# Reading a minibinder interface: a DUF3024 protein from *Ferrovum myxofaciens*

Target, a DUF3024 domain-containing protein or one domain of it: MERYPHPNEVDFKRIQKKLSERCRYRYVSPEVHSIPGGYEVRSPCCSRNIDKTGGTIDIARIEFNRESGTWQLYRKDHSHGTWCLESEFETLPLLLTVLNQDKHRKFWP

Starting minibinder, 81 residues: QEEEIDSYRGYRFSPRARRVLRQARRAMKRYRNNPHLASAELSRILRRNALSSRAYELLLEIFEDMLDEMEERLERAARRQ

Modelled complex:
């Protein structure tokens, strides 16, 4: 069963490129991974108690809801190990702008 | 408008890569108001054509820019309403 709208290589690359444009993380690039129905963002966290074999933390999950026609942004609730729907957007660039800004420090450590 | 990109950032595209670009432009016109369908079709176009690694990466960059411009346009249009 193919989930042909997402993930796809084009949107994967768009996400990767936009996230790499964060100025404060010049030496630490976020990792983008394809998942069923969307994309998952993880951050290498070298300065915190994470070893080099498992040195990433979950930041965000990005999914497109075909029924609503919107992009869904999930944050990781590390206390419970669950994904929480944070917001929805009409376009992927809007979602990525909000994720990069992270005005309320909900995503990036 | 029948102009073709035959090179990009110093790399000259092969006839196959230029054909892929033509297919991509048609997809962008077909799905001009449905970026999620456009992106999926662009990905499909890339997968079904045997391209060199360099051509693949450069076309992917071009496709990223095309989608960003489309979604920016749609976002602006929505704000005017």
């Amino acid at each position: 069963m193919e989930r042909y709208p997402h993930p796809n290589e084009v949107d994967f690359k768009r996400i990767q490129k936009k996230l790499s444009e964060r100025c404060r993380y010049r030496y630490v690039s976020p990792e983008v991974h394809s998942i069923p129905g969307g994309y998952e963002v993880r951050s290498p966290c070298c300065s915190r108690n994470i070893d080099k074999t498992g040195g990433t933390i979950d930041i965000a999950r990005i999914e497109f809801n075909r029924e609503s026609g919107t992009w869904q942004l999930y944050r990781k609730d590390h206390s419970h190990g669950t994904w929480c729907l944070e917001s929805e957007f009409e376009t992927l660039p809007l979602l990525l702008t909000v994720l990069n800004q992270d005005k309320h420090r909900k995503f990036w450590p | 408008q029948e102009e073709e990109i035959d090179s990009y950032r110093g790399y000259r595209f092969s006839p196959r890569a230029r054909r892929v670009l033509r297919q991509a432009r048609r997809a962008m016109k077909r799905y001009r108001n449905n970026p999620h369908l456009a992106s999926a079709e662009l990905s499909r176009i890339l997968r079904r054509n045997a391209l060199s690694s360099r051509a693949y990466e450069l076309l992917l960059e071009i496709f990223e820019d095309m989608l960003d411009e489309m979604e920016e346009r749609l976002e602006r249009a929505a704000r005017r309403q």

The site centres on a target helix bearing Glu9, Val10, Asp11, Lys13, Arg14 and Lys17. Around it lie the loop residues Pro5 and Asn8, the strand residue Phe64, and a patch formed by Thr91, Pro93 and Leu94. The binder's second helix faces the Pro5 and Asn8 side, while its third runs from Glu9 past Arg14 to Leu94.

All structures and outcomes here come from computer prediction, with no laboratory measurement behind them. Mutations are always in the binder, and each variant is compared with the baseline, the best design so far.

## 1. Glu75Met

Predicted binding is essentially unchanged. Glu75, on the third helix, rests against the target's Leu94, whereas methionine finds no stable partner. A hydrophobic side chain might seem a natural match for leucine, but that pairing does not form, and the mutation is dropped.

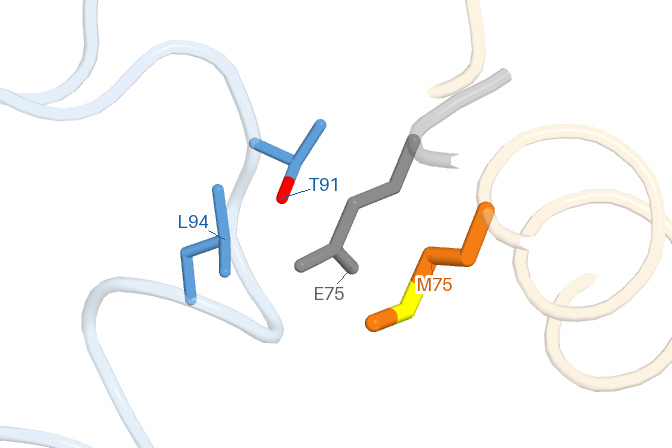
Glu75Met near target Thr91 and Leu94, with the old side chain gray, the new one orange and target residues blue. Here and below, any dashes link polar atoms that lie close in one sampled model; the text counts only contacts that most of the models share.

## 2. Ser39Thr

This mutation sharply reduces predicted binding. Ser39, on the second helix, hydrogen-bonds to the target's Asn8 and Asp11. Threonine keeps the hydroxyl but adds a methyl branch, and the complex can no longer be placed reliably. Crowding is a plausible cause, though there is no trustworthy structure to confirm it.

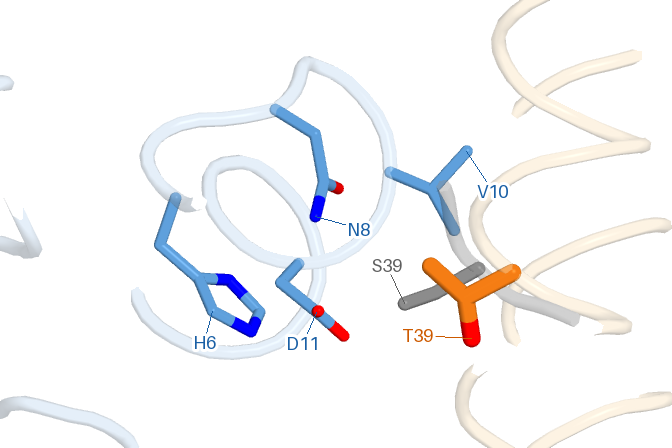
Ser39Thr with target His6, Asn8, Val10 and Asp11.

## 3. Glu71Asp

Predicted binding is greatly improved. At this third-helix position, both acids form a salt bridge with the target's Arg14 and lie against Thr91 and Pro93, so the contacts alone do not explain the gain. Aspartate is one methylene shorter and may hold the same charge in place with less flexibility. Asp71 enters the baseline.

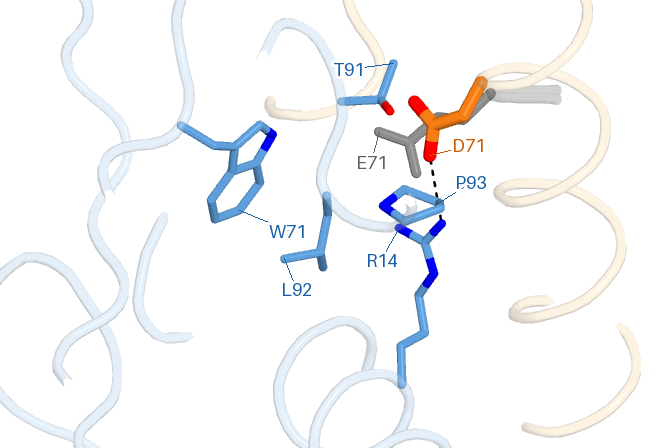
Glu71Asp beside target Arg14, Thr91 and Pro93.

## 4. Leu60Arg/Glu64Gln

Together these third-helix mutations reduce predicted binding. Leu60 covers the target's Val10 and Lys13. Arginine gains a salt bridge to Glu9, but it leaves Val10 and brings positive charge close to Lys13. Gln64 stays against Lys13 and Arg14 while losing the glutamate's salt bridge to Lys17.

The binder's Leu67 picks up contact with Val10, yet the net result is a loss. Making the binder more positive opposite a basic surface may be the problem, although the two mutations cannot be separated.

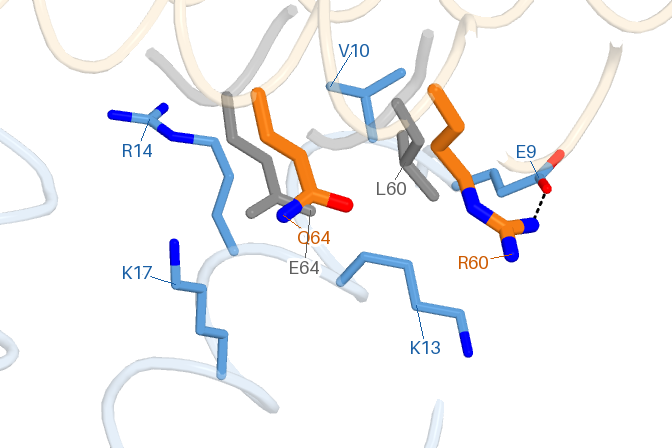
Leu60Arg/Glu64Gln opposite target Glu9, Val10, Lys13, Arg14 and Lys17.

## 5. His36Phe

Phenylalanine here reduces predicted binding. His36, on the second helix, sits against the target's Phe64. The new ring keeps that contact and also reaches Pro5, His6 and Arg66. Touching more of the target is therefore no guarantee of improvement, and histidine's smaller, polar ring may suit these partly polar surroundings better.

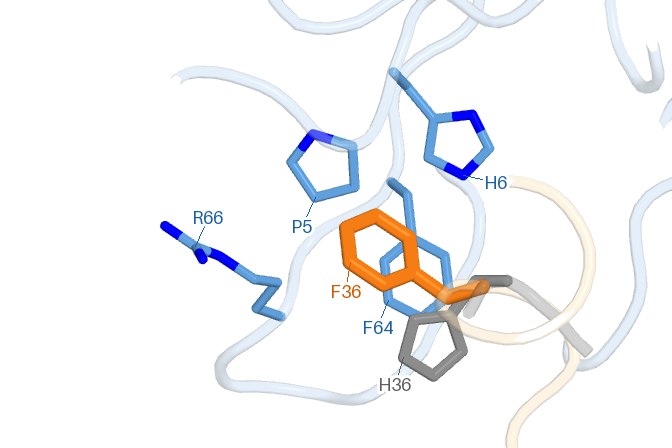
His36Phe among target Pro5, His6, Phe64 and Arg66.

## 6. Asp68Ala

Predicted binding is reduced. Asp68, about a helical turn from Asp71, also forms a salt bridge with the target's Arg14, which alanine only grazes. An arginine's guanidinium group can engage several carboxylates at once, and the loss suggests that Asp68 contributes even with Asp71 present.

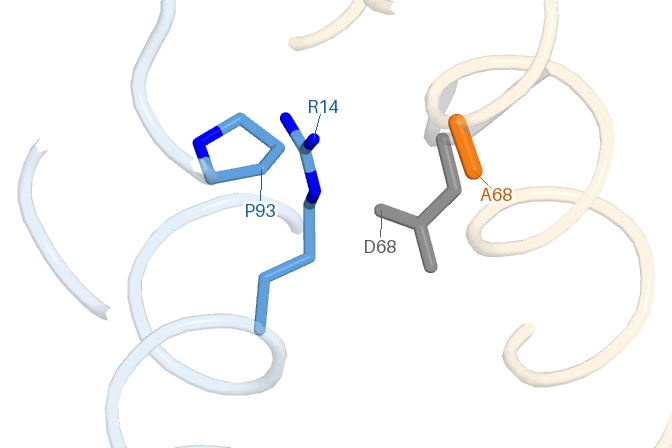
Asp68Ala near target Arg14 and Pro93.

## 7. Arg47Tyr/Asp71Glu

The pair brings a large reduction in predicted binding. Position 47, on the second helix, has no lasting target contact with either side chain. Glu71 keeps the Arg14 salt bridge and the Pro93 contact but loses Thr91, and the binder's Ser39 loses its hydrogen bond to Asn8. Since this reverses the mutation isolated in variant 3, the longer acid is the likely cause, though Tyr47 may contribute.

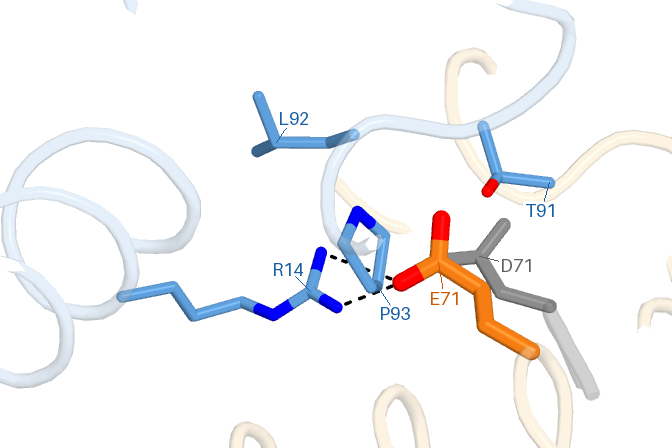
Asp71Glu with target Arg14, Thr91, Leu92 and Pro93.

## 8. Ser39Asn

Predicted binding falls steeply. Asparagine could in principle replace serine's hydrogen bonds to the target's Asn8 and Asp11, but no dependable bound arrangement emerges. Threonine and asparagine are both polar and both larger than serine, which suggests that space is the constraint here.

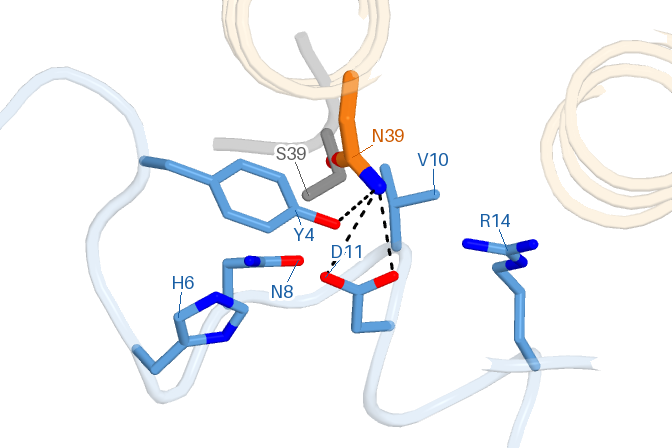
Ser39Asn amid target Tyr4, His6, Asn8, Val10, Asp11 and Arg14.

## 9. Glu75Met

On the baseline containing Asp71, this mutation reduces predicted binding. Glu75 now hydrogen-bonds to the target's Thr91 and lies against both Thr91 and Leu94. Methionine keeps the packing but not the hydrogen bond, and a new contact between the binder's Leu67 and target Val10 does not compensate.

In variant 1, Glu75 had no such bond to lose, which may explain why the swap was neutral then. A mutation's effect depends on its background.

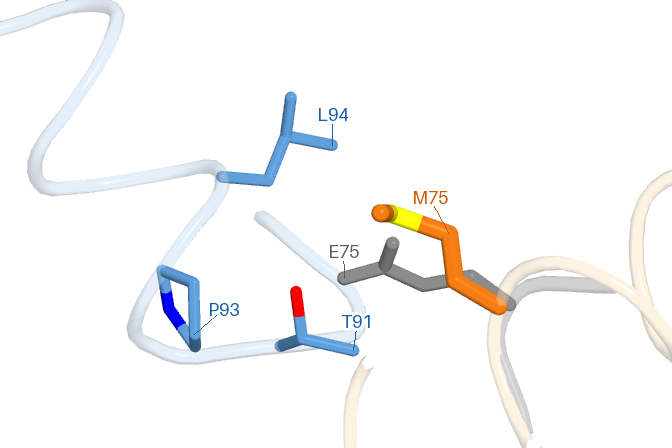
Glu75Met facing target Thr91, Pro93 and Leu94.

## 10. Ala40Leu

The larger side chain leaves predicted binding about the same. Ala40, on the second helix, touches the target's Pro5, and leucine extends to Glu2 as well. The binder's His36 gains contacts with Pro5 and Trp71 and a hydrogen bond to His6, while its Ser43 no longer lies against Asn8. There seems to be room for bulk but no net reward, so alanine stays.

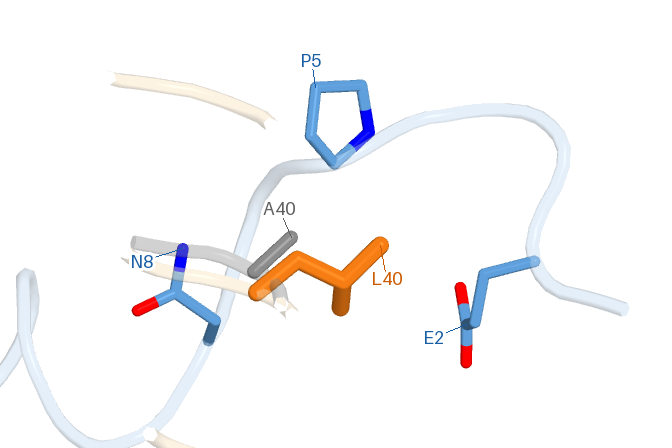
Ala40Leu near target Glu2, Pro5 and Asn8.

## 11. Tyr56Arg/Leu67Ile

Predicted binding is improved by this third-helix pair. Tyr56 lies against the target's Glu9 and hydrogen-bonds to it; arginine forms a salt bridge instead. Ile67 sits against Arg14, as leucine does. On the second helix, Ser39 gains contact with Val10, and Ser43 adds hydrogen bonds to Asn8 and the Val10 backbone.

Charge pairing with Glu9 is an attractive explanation, particularly as Arg56 avoids the close approach to Lys13 seen with Arg60. Neither mutation is tested alone, however, so they share the credit, and both join the baseline.

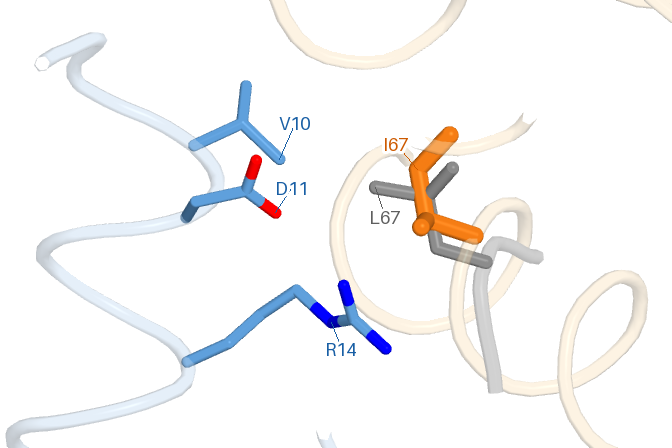
Leu67Ile beside target Val10, Asp11 and Arg14.

## 12. Ser14Asp/Lys29Arg

Predicted binding holds level. The binder's Ser14 lies in a loop and its Lys29 on the first helix, and neither position engages the target before or after mutation. That probably explains why even an added charge matters little. The baseline is retained.

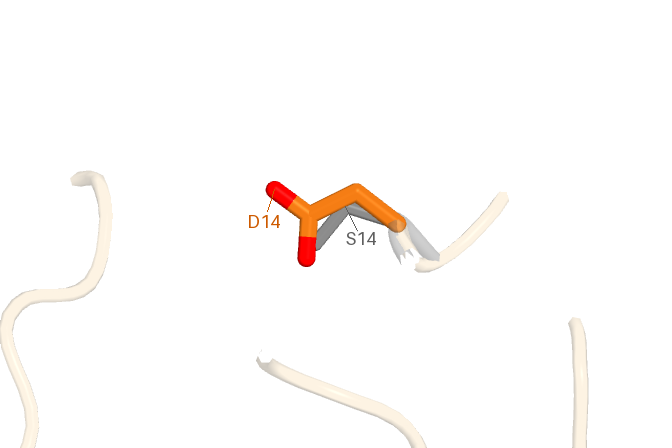
Ser14Asp, with no target residue near enough to be drawn.

## 13. Pro15Ala

Again predicted binding is unchanged. Replacing proline frees the backbone at this point in the first helix, but neither residue has a persistent target contact, and any local effect appears not to reach the interface. Proline stays.

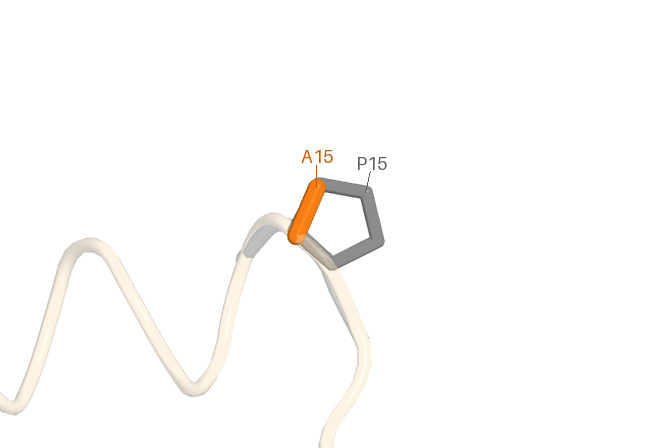
Pro15Ala, with no target residue within drawing range.

## 14. Leu37Glu/Glu64Ala

These mutations make no appreciable difference to predicted binding and are not kept. On the second helix, Leu37 brushes the target's Pro5, while glutamate brushes Arg66. Glu64 has no salt bridge to Lys17 in the current baseline, and alanine preserves its contacts with Lys13 and Arg14. Meanwhile the binder's Asp65 pairs with Lys17 and Asp68 settles against Arg14, perhaps making up for the missing acid.

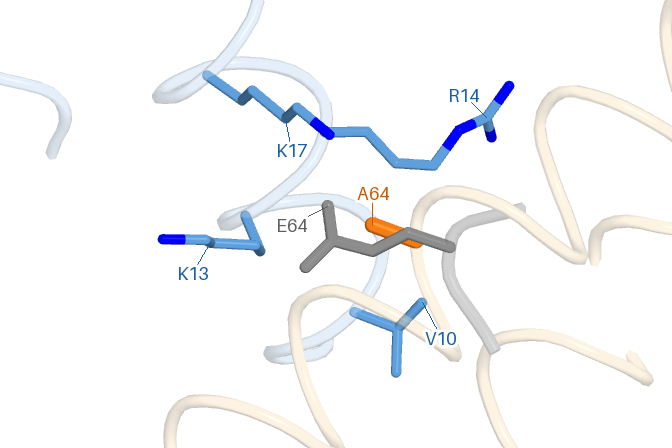
Glu64Ala with target Val10, Lys13, Arg14 and Lys17.

## 15. Ala50Pro/Glu64Ala

Predicted binding stays about where it is, and so does the baseline. Position 50 is in a binder loop and has no regular target contact as either residue. Ala64 still touches Lys13 and Arg14, with the same gains at Asp65 and Asp68. Ser43 loses its hydrogen bonds to Asn8 and the Val10 backbone, and Glu75 its bond to Thr91. These losses may be offset, or such bonds may matter less in this background.

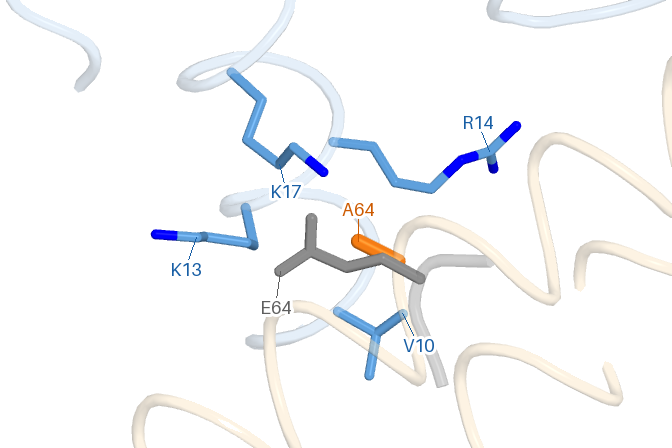
Glu64Ala opposite target Lys13, Arg14 and Lys17.

## 16. Glu64Ala

Alone, this mutation also leaves predicted binding unchanged. Contact with the target's Lys13 and Arg14 survives, Asp65 bridges to Lys17, Asp68 leans on Arg14, and the binder's His36 reaches target Trp71. The glutamate is thus dispensable here, possibly because its acidic neighbour steps in, but alanine offers no advantage and is not adopted.

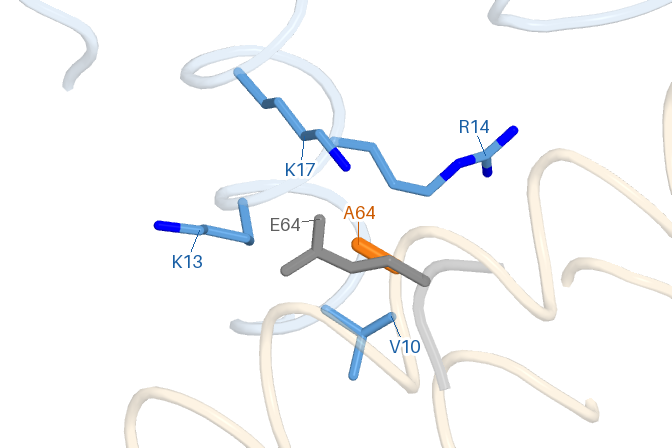
Glu64Ala near target Val10, Lys13, Arg14 and Lys17.

## 17. Glu64Ala/Arg80Ala

The pair is neutral for predicted binding and is set aside. Position 80, at the end of the third helix, stays clear of the interface with either residue. Ala64 keeps its Lys13 and Arg14 contacts, and Asp65 again pairs with the target's Lys17. Ser39 loses its hydrogen bond to Asn8 without evident cost, so that bond alone is unlikely to explain the need for serine.

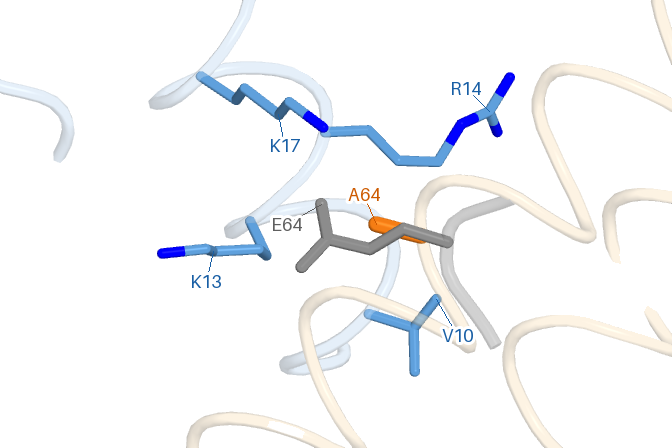
Glu64Ala alongside target Lys13, Arg14 and Lys17.

## 18. His36Leu

Leucine greatly reduces predicted binding. It keeps histidine's contact with the target's Phe64 and adds His6, but Ser39 loses its bond to Asn8 and the distant Asp71 loses contact with Thr91. This hints at a shift in how the whole binder sits. With phenylalanine also unfavorable, histidine's shape and polarity appear to matter more than added hydrophobic surface.

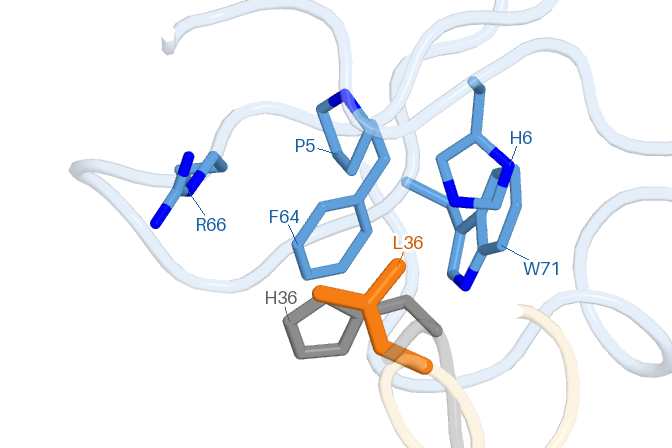
His36Leu among target Pro5, His6, Phe64, Arg66 and Trp71.

## What this target wants from a binder

The best design carries Tyr56Arg/Leu67Ile/Glu71Asp. Its interface is modelled with confidence, and its predicted binding is greatly improved over the start.

Final sequence: QEEEIDSYRGYRFSPRARRVLRQARRAMKRYRNNPHLASAELSRILRRNALSSRARELLLEIFEDMIDEMDERLERAARRQ

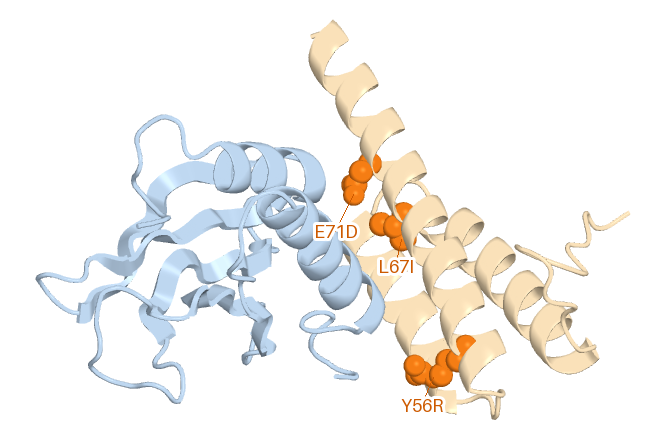
The final complex, with the target pale blue, the binder pale orange and the side chains changed from the start as orange spheres.

On the binder's third helix, the predictions favor acids around the target's Arg14: aspartate at 68, and aspartate in preference to glutamate at 71. Glu75 adds a polar contact with Thr91 while resting on Leu94. Arg56, opposite Glu9, and Ile67, against Arg14, are favored as a pair, and Leu60 covers the patch at Val10 and Lys13.

On the second helix, they favor a small serine at 39 for the target's Asn8 and Asp11, and histidine at 36 against Phe64. Ser43 bonds to the same region but is never varied. Binder positions 40 and 64 tolerate the changes tried, as do the outlying positions 14, 15, 29, 37, 50 and 80.

The predictions argue against enlarging Ser39, replacing His36 with a hydrophobic residue, removing or lengthening the acids at Arg14 (Asp68 and Asp71, respectively), and giving up Glu75 once Asp71 is present. They also discourage combining arginine at 60 with loss of the acid at 64, across from the target's Lys13 and Lys17.